User: The target is curli production assembly/transport component CsgE from Hymenobacter.

Target sequence: MASQRQRAKLGPEASGLVLDQTITKIGHDFYDQFYSRWEAPNGIDDFTVVIGEKPSRGNNAIITVTVNNEQLLEFPLQGKEEIIMDASQQAIEIASNSLQESFNLSQQLERGNKQALETY

Starting nanobody, numbered sequentially: QVQLVESGGGLVQAGGTLKLSCAASGSISSIRNMAWYRQAPGKQRELVASIGYEISIYYADSVKGRFTISKDNAENTLYLRMNSLKPEDTAVYYCKASSYDREGRYDYWGQGTQVTVSS

Co-folded model of the target and the binder:
């Protein structure tokens, strides 16, 4: 059975998921750091973030970060605490910004569609 | 403590090019990643591009292929070269640096530089 940890972040109204699909200790440590500090952007409560891992030839994990079925990041990660902390925080900022950007775009498209319908 | 000073903003016509600079000073040896953010009137601040030790380079979809982030480690200066500028790129651009020490991670922000792209 694939072990996906489904967790709602913050408050009873949050429905977003941050899933752990990592394999190695490095991957699980990255996920734990990511999850512990993750806060969904204000007003965005419907999302899925997947922290994953690809096979690696070296001593590094290959971490992936996917937001709403779009892979944003893929990078090698060493198993040192300060490196995992820094990488997880950067990944949080990137994932959060991607959610915000997608939300803003969808709001602009909805307003534009309503305005175009009213033009004539 | 880290100080960031942006420069290179200005008024440019659509299709034009600008190069932003962010000079970092102070306790810069602990900086692990740097980034450019922007904020247009009435919109939230958004990440444009970042460069770091672990996640080497990232670009937002809206600027990918047009903007290039780079860092001169000898001068401790972050750059953003912006090509094929569009009116939608009009914003205040902010430099951000993140550092790490034994007590945690700290974020530093510049005051911003205005970029205005006219039709």
């Amino acid at each position: 059975m694939a072990s996906q940890r489904q967790r709602a972040k913050l408050g009873p109204e949050a429905s977003g998921l941050v899933l752990d699909q990592t394999i190695t200790k490095i991957g699980h440590d990255f996920y734990d750091q990511f999850y512990s500090r993750w806060e969904a952007p204000n007003g965005i409560d419907d999302f899925t973030v997947v922290i994953g891992e690809k096979p690696s030839r070296g001593n590094n994990a290959i971490i992936t970060v996917t937001v709403n079925n779009e892979q944003l990041l893929e990078f090698p990660l060493q198993g040192k605490e300060e490196i995992i902390m820094d990488a997880s925080q950067q990944a949080i900022e990137i994932a959060s910004n991607s959610l915000q950007e997608s939300f803003n775009l969808s709001q602009q498209l909805e307003r534009g569609n309503k305005q175009a319908l009213e033009t004539y | 403590q880290v100080q960031l000073v942006e420069s290179g903003g200005g008024l440019v016509q659509a299709g034009g090019t600008l190069k932003l600079s962010c000079a970092a000073s102070g306790s810069i040896s602990s900086i692990r990643n740097m980034a450019w953010y922007r904020q247009a009137p009435g919109k939230q601040r958004e990440l444009v591009a970042s460069i770091g030790y672990e996640i080497s380079i990232y670009y937002a979809d809206s600027v990918k292929g047009r903007f290039t982030i780079s860092k001169d480690n000898a001068e401790n200066t972050l750059y953003l070269r912006m090509n094929s500028l569009k009116p939608e790129d009009t914003a205040v651009y902010y430099c951000k640096a993140s550092s790490y020490d034994r007590e945690g991670r700290y974020d530093y922000w510049g005051q911003g530089t205005q970029v205005t792209v006219s039709s």

All structures and effects here come from computational prediction, with nothing measured in a lab.

What happens when the nanobody carries I55T, Y58K and D107T?

Reply: This mutant is predicted to be strongly deleterious, and no reliable pose emerges. In CDR2, I55 rests against target L73, F75, Q90, A91 and I94, and Y58 also covers I94. Polar replacements probably suit this largely hydrophobic patch poorly. D107T removes a CDR3 charge near target E93, but its own effect cannot be separated out.

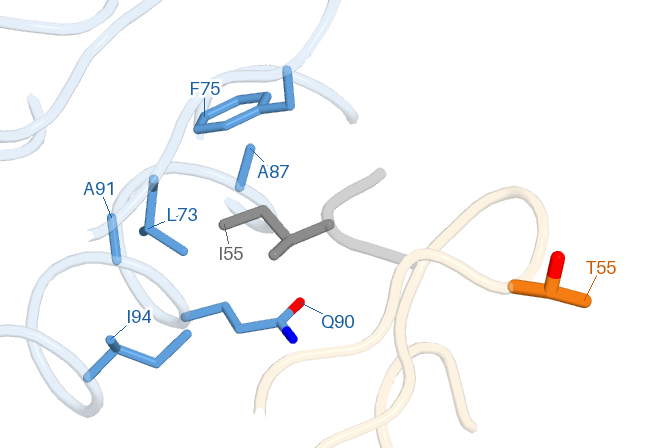
I55T overlaid on the earlier pose near target L73, F75 and I94, with the old side chain gray, the new one orange and target residues blue. Each close-up shows one of several predicted models, with close polar atoms joined by dashes; a bond that most other predictions lack is treated as absent in the text.

User: What about I51S, E54M and I55W?

Reply: The calculation strongly disfavors them and finds no convincing placement. Among these CDR2 residues, I51 has no stable target contact, while E54 lies against target I83 and A87. Tryptophan may be too bulky for the space I55 fills, though any of the three could contribute.

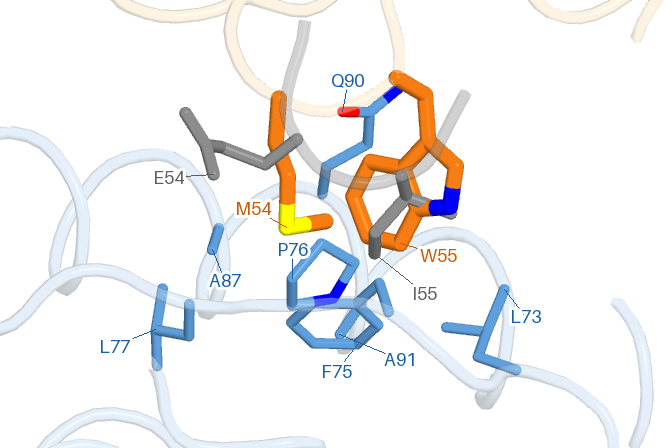
I55W and E54M near target L73, F75 and A87.

User: And N33F with K96R and Y100N?

Reply: Together they are predicted to destabilize the complex greatly, leaving its geometry uncertain. The original residues all meet one target helix: N33 in CDR1 touches Q90, while in CDR3, K96 forms a salt bridge with E93 and Y100 leans on E82. Arginine keeps the charge, but may not reproduce lysine's fit.

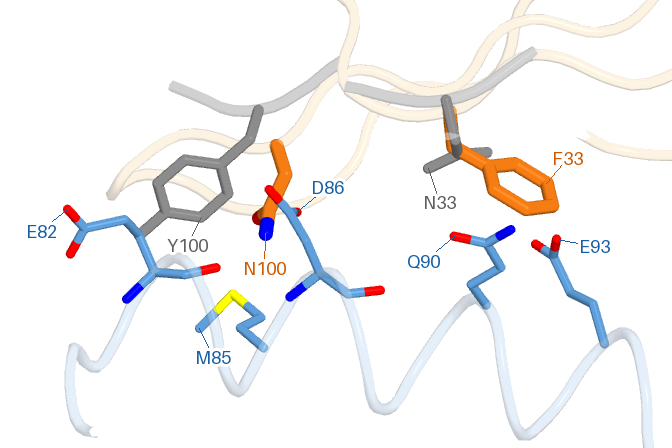
Y100N and N33F overlaid on the earlier pose near target E82, M85 and Q90.

User: How do S50E, Y58I and S98R fare?

Reply: They are predicted to be highly deleterious, with no dependable pose. S50 in CDR2 only grazes target Q90 and I94, and S98 in CDR3 grazes target E93. Long, charged replacements might crowd the helix, while Y58I removes the ring covering target I94.

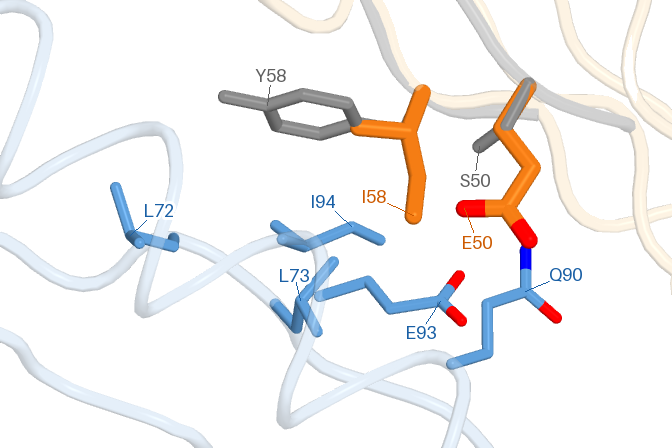
Y58I and S50E overlaid on the earlier pose near target L73, Q90 and I94.

User: What do N33S, G104R and R105F do?

Reply: The combination is predicted to be beneficial and becomes the working design. In CDR3, F105 keeps arginine's contact with target Q89 and adds M85, whose nonpolar side chain is a plausible partner for a ring. S33 touches target Q90 more lightly than asparagine does, and position 104 has no lasting contact either way. Binder D107 also no longer sits near the like charge of target E93. No mutation can take sole credit.

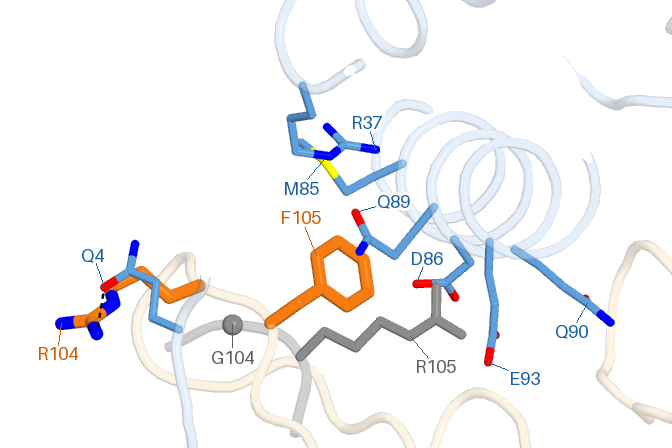
R105F and G104R near target M85, D86 and Q89.

User: What about Y58D alone?

Reply: It is strongly disfavored by the calculation. In the working design, Y58 spans target L73 on a strand and I94 on the helix, whereas aspartate reaches only I94. A short, charged side chain appears to be a poor cover for these hydrophobic residues.

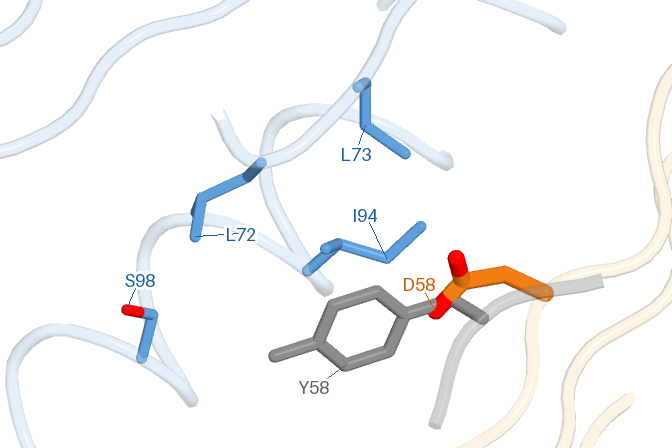
Y58D near target L73 and I94.

User: And S99A with R102S?

Reply: This pair is predicted to stabilize the complex and is carried forward. Neither CDR3 position holds a steady target contact, before or after. Elsewhere, binder S33 settles against target Q90, and framework residues Y37 and Q44 gain contact with target N97 and N104, respectively. The effect may be indirect, through loop shape, but the contacts do not establish a cause.

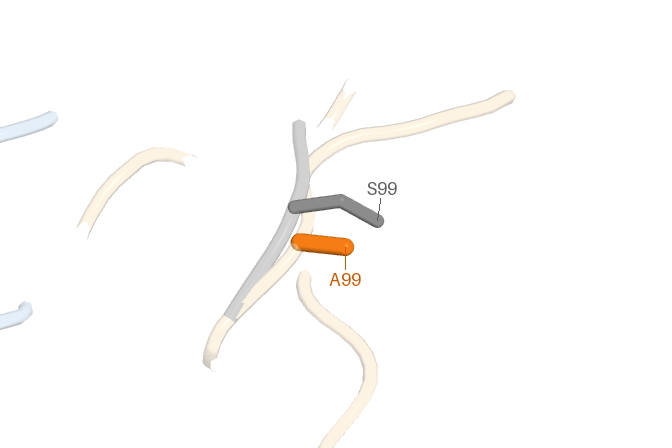
S99A, with no target residue close enough to draw.

User: What follows from S50Q, I55L and K96G?

Reply: A large destabilization is predicted, and the binder has no well-defined position. In the working design, S50 hydrogen-bonds to target Q90, I55 fills the patch around target L73 and F75, and K96 pairs with target E93. Glycine cannot make that salt bridge, and the other mutations may disturb the fit around Q90.

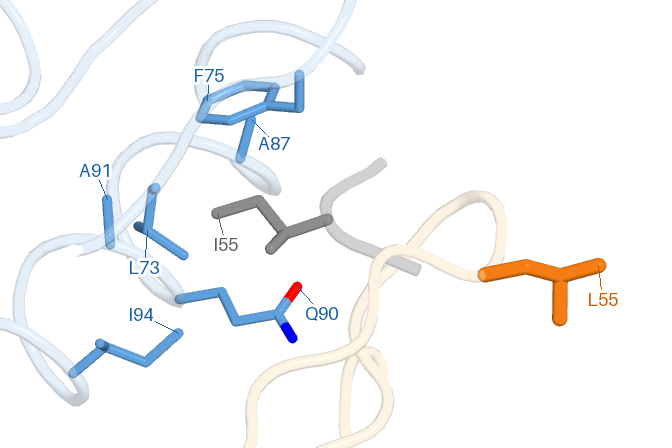
I55L overlaid on the earlier pose near target L73, F75 and Q90.

User: How does S98E fare?

Reply: It is predicted to be deleterious. Where serine only brushes target Q89, glutamate lies against it and forms a hydrogen bond. However, it also brings negative charge close to target E93, and binder Y58 loses contact with target L73. The repulsion and lost packing probably outweigh the new bond.

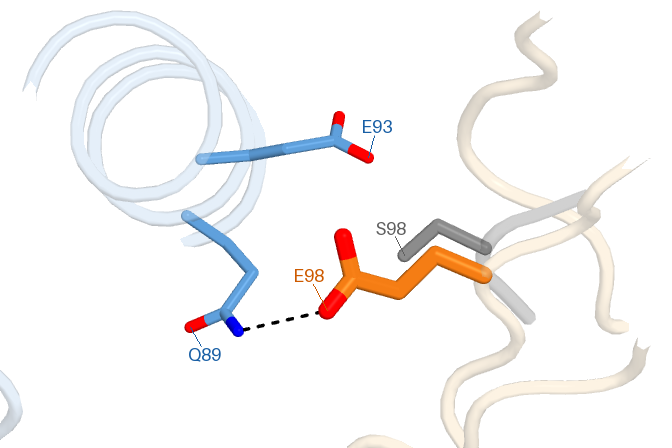
S98E near target Q89 and E93.

User: What about I55L and K96R together?

Reply: The calculation disfavors this mutant heavily and yields no trustworthy pose. Both mutations are conservative: leucine changes the branching beside target L73 and F75, and arginine offers target E93 a longer, broader positive group. Shape seems to matter at one or both sites, though neither mutation is tested alone.

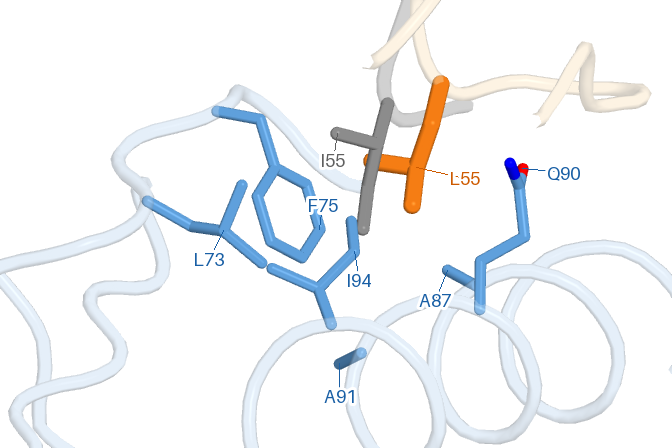
I55L near target L73, F75, Q90 and A91.

User: And F105M?

Reply: This mutation is predicted to destabilize the complex substantially. Methionine keeps the contact with target Q89 but loses M85. Binder S33 also loses its packing on target Q90, and binder Y37 its packing and hydrogen bond with target N97. Hydrophobicity alone seems insufficient, so the ring's flat, rigid shape may matter.

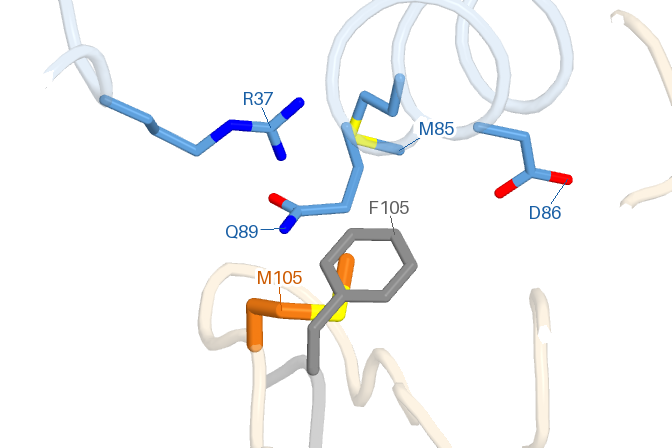
F105M near target M85 and Q89.

User: What does R32N do?

Reply: It is disfavored by the calculation. R32 in CDR1 forms salt bridges with target E82 and D86, whereas the shorter, neutral asparagine scarcely reaches D86. The pose shifts: binder S33 gains a backbone hydrogen bond to target D86 and binder E54 reaches target L77 and Q78, but binder Y37 loses its bonds to target E93 and N97. The positive charge probably helps anchor this acidic end of the helix.

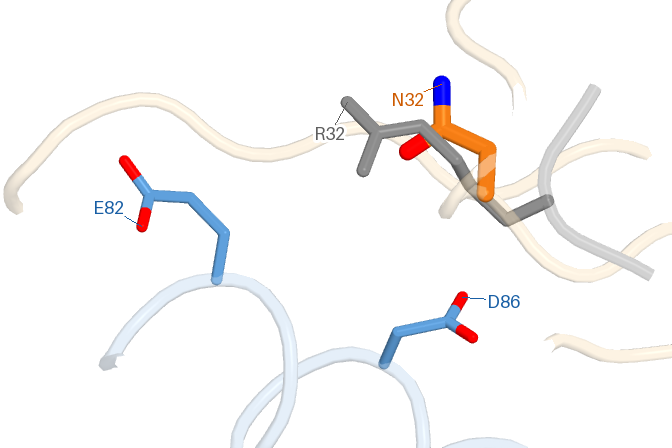
R32N near target E82 and D86.

User: How about F105K?

Reply: Lysine is predicted to be strongly deleterious here. It loses target M85 and only skims Q89, while binder S33 and K96 lose their packing against target Q90 and E93, respectively. A flexible, charged chain apparently cannot replace the ring's broad surface.

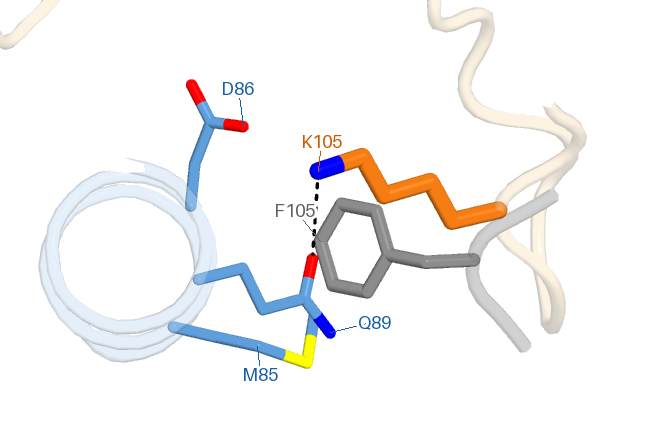
F105K near target M85, D86 and Q89.

User: What happens with G52E, Y58I and F105V?

Reply: The mutant is heavily disfavored, and the calculation cannot place it reliably. G52 in CDR2 just touches target Q90 and may have little room for glutamate. The other mutations remove the rings covering target L73 and I94 on one side and M85 and Q89 on the other. Their individual costs are unresolved.

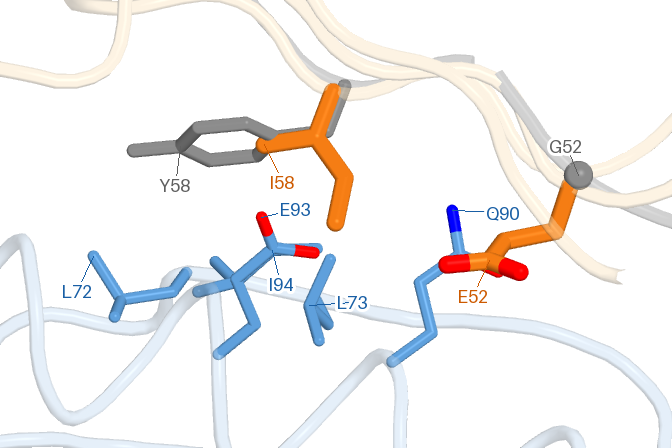
Y58I and G52E overlaid on the earlier pose near target L73, Q90 and I94.

User: And G52R with I55H?

Reply: These are predicted to destabilize the complex severely, again without a credible pose. Arginine adds bulk where glycine approaches target Q90, and histidine puts a polar ring where isoleucine meets target L73 and F75. Either could upset the seating of CDR2.

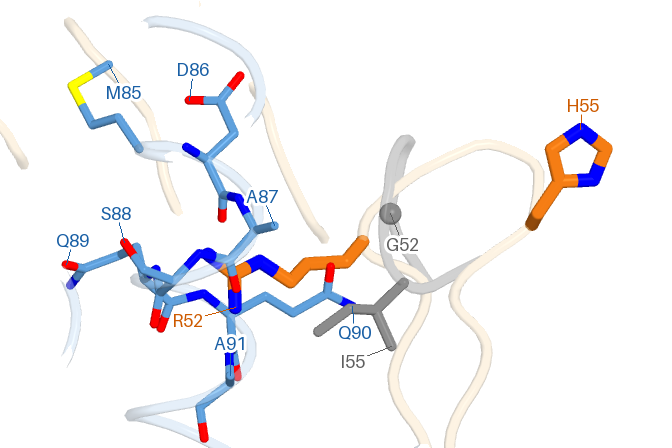
I55H and G52R overlaid on the earlier pose near target A87, Q90 and A91.

User: What about G52F, S98A and F105Y?

Reply: The set is predicted to be strongly deleterious. F52 gains packing against target F75, A87 and Q90, while A98 gives up a faint contact with target Q89. Y105 keeps target M85 but trades Q89 for D86, and hydrogen-bonds to the backbone of target E82 and D86.

The pose shifts, however. Binder S50 loses its bond to target Q90, and binder Y37 and Q44 lose their packing on target N97 and N104. The new contacts seem to come at the expense of the wider fit.

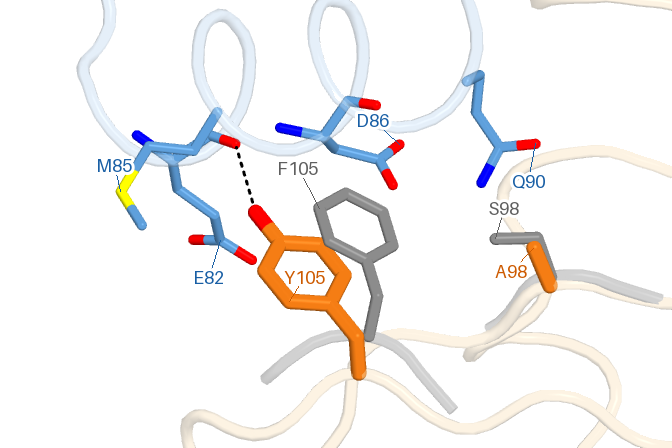
F105Y and S98A near target E82, M85 and D86, with the old binder overlaid on the new pose.

User: How does S56I fare?

Reply: It is favored by the calculation and joins the working design. Serine at this CDR2 position has no consistent target contact, but isoleucine nestles against target F75, A87 and Q90 and makes a backbone hydrogen bond to Q90. Binder I55 gives up that bond and its contact with target L73, and binder E54 leaves target A87. The loop appears to rearrange so that I56 takes over the hydrophobic anchoring role.

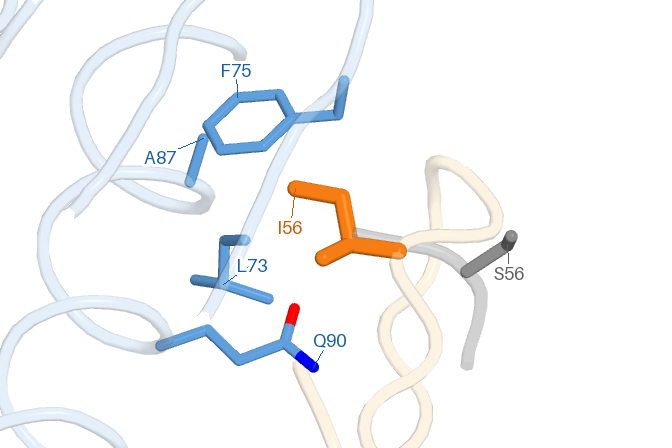
S56I near target F75, A87 and Q90.

User: And F105T?

Reply: It is predicted to be deleterious. F105 now lies against target R37, M85 and Q89, whereas threonine offers only a hydrogen bond to Q89. Binder S33 and K96 also lose their packing on target Q90 and E93. A small polar side chain seems unable to make up for the ring's coverage.

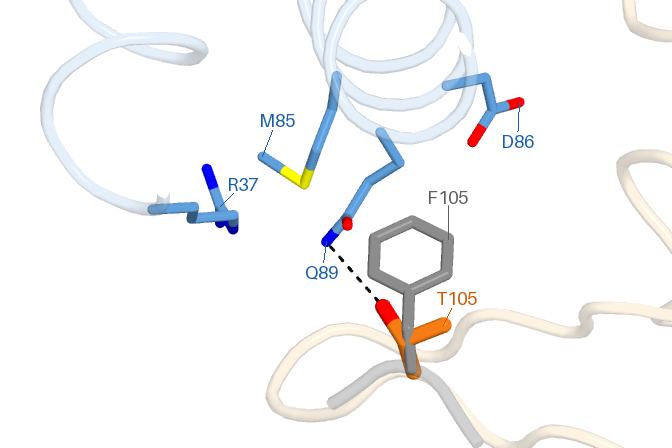
F105T near target R37, M85 and Q89.

User: Which design is best overall, and what does this target want from a binder?

Reply: The best design carries N33S, S56I, S99A, R102S, G104R and R105F. The calculation favors it strongly over the start and models its interface with confidence.

Its sequence is: QVQLVESGGGLVQAGGTLKLSCAASGSISSIRSMAWYRQAPGKQRELVASIGYEIIIYYADSVKGRFTISKDNAENTLYLRMNSLKPEDTAVYYCKASAYDSERFYDYWGQGTQVTVSS

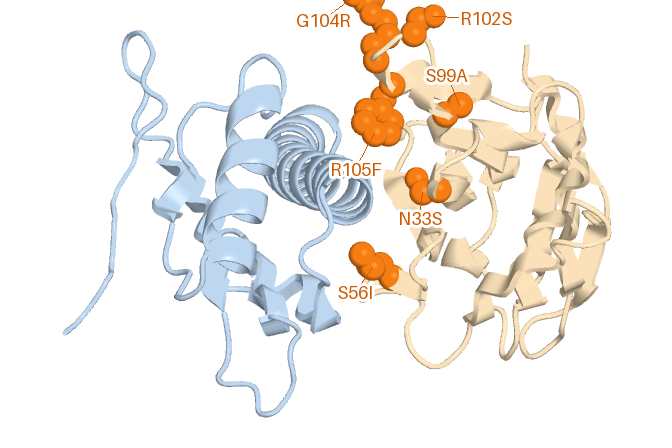
The final complex, with the target pale blue, the binder pale orange and side chains that differ from the start shown as orange spheres.

The predictions favor a binder that follows the target helix from E82 to N97 and covers the neighboring strand. Single mutations support three nonpolar anchors: binder I56 against target F75, A87 and Q90, binder Y58 across target L73 and I94, and binder F105 over target R37, M85 and Q89. At binder position 105, phenylalanine is preferred to methionine, lysine and threonine.

Positive side chains suit the helix's acidic residues in these models, with binder R32 at target E82 and D86 and binder K96 at target E93, although K96 is only ever changed alongside other residues. Supporting hydrogen bonds run from binder S50 to target Q90 and from binder Y37 to target E93 and N97.

The predictions disfavor adding negative charge near target E93 or on the L73 and I94 patch, and trading broad packing for an isolated hydrogen bond. More tentatively, since the evidence comes from combined mutations, they favor keeping binder positions 50 and 52 small and leaving I55 unchanged.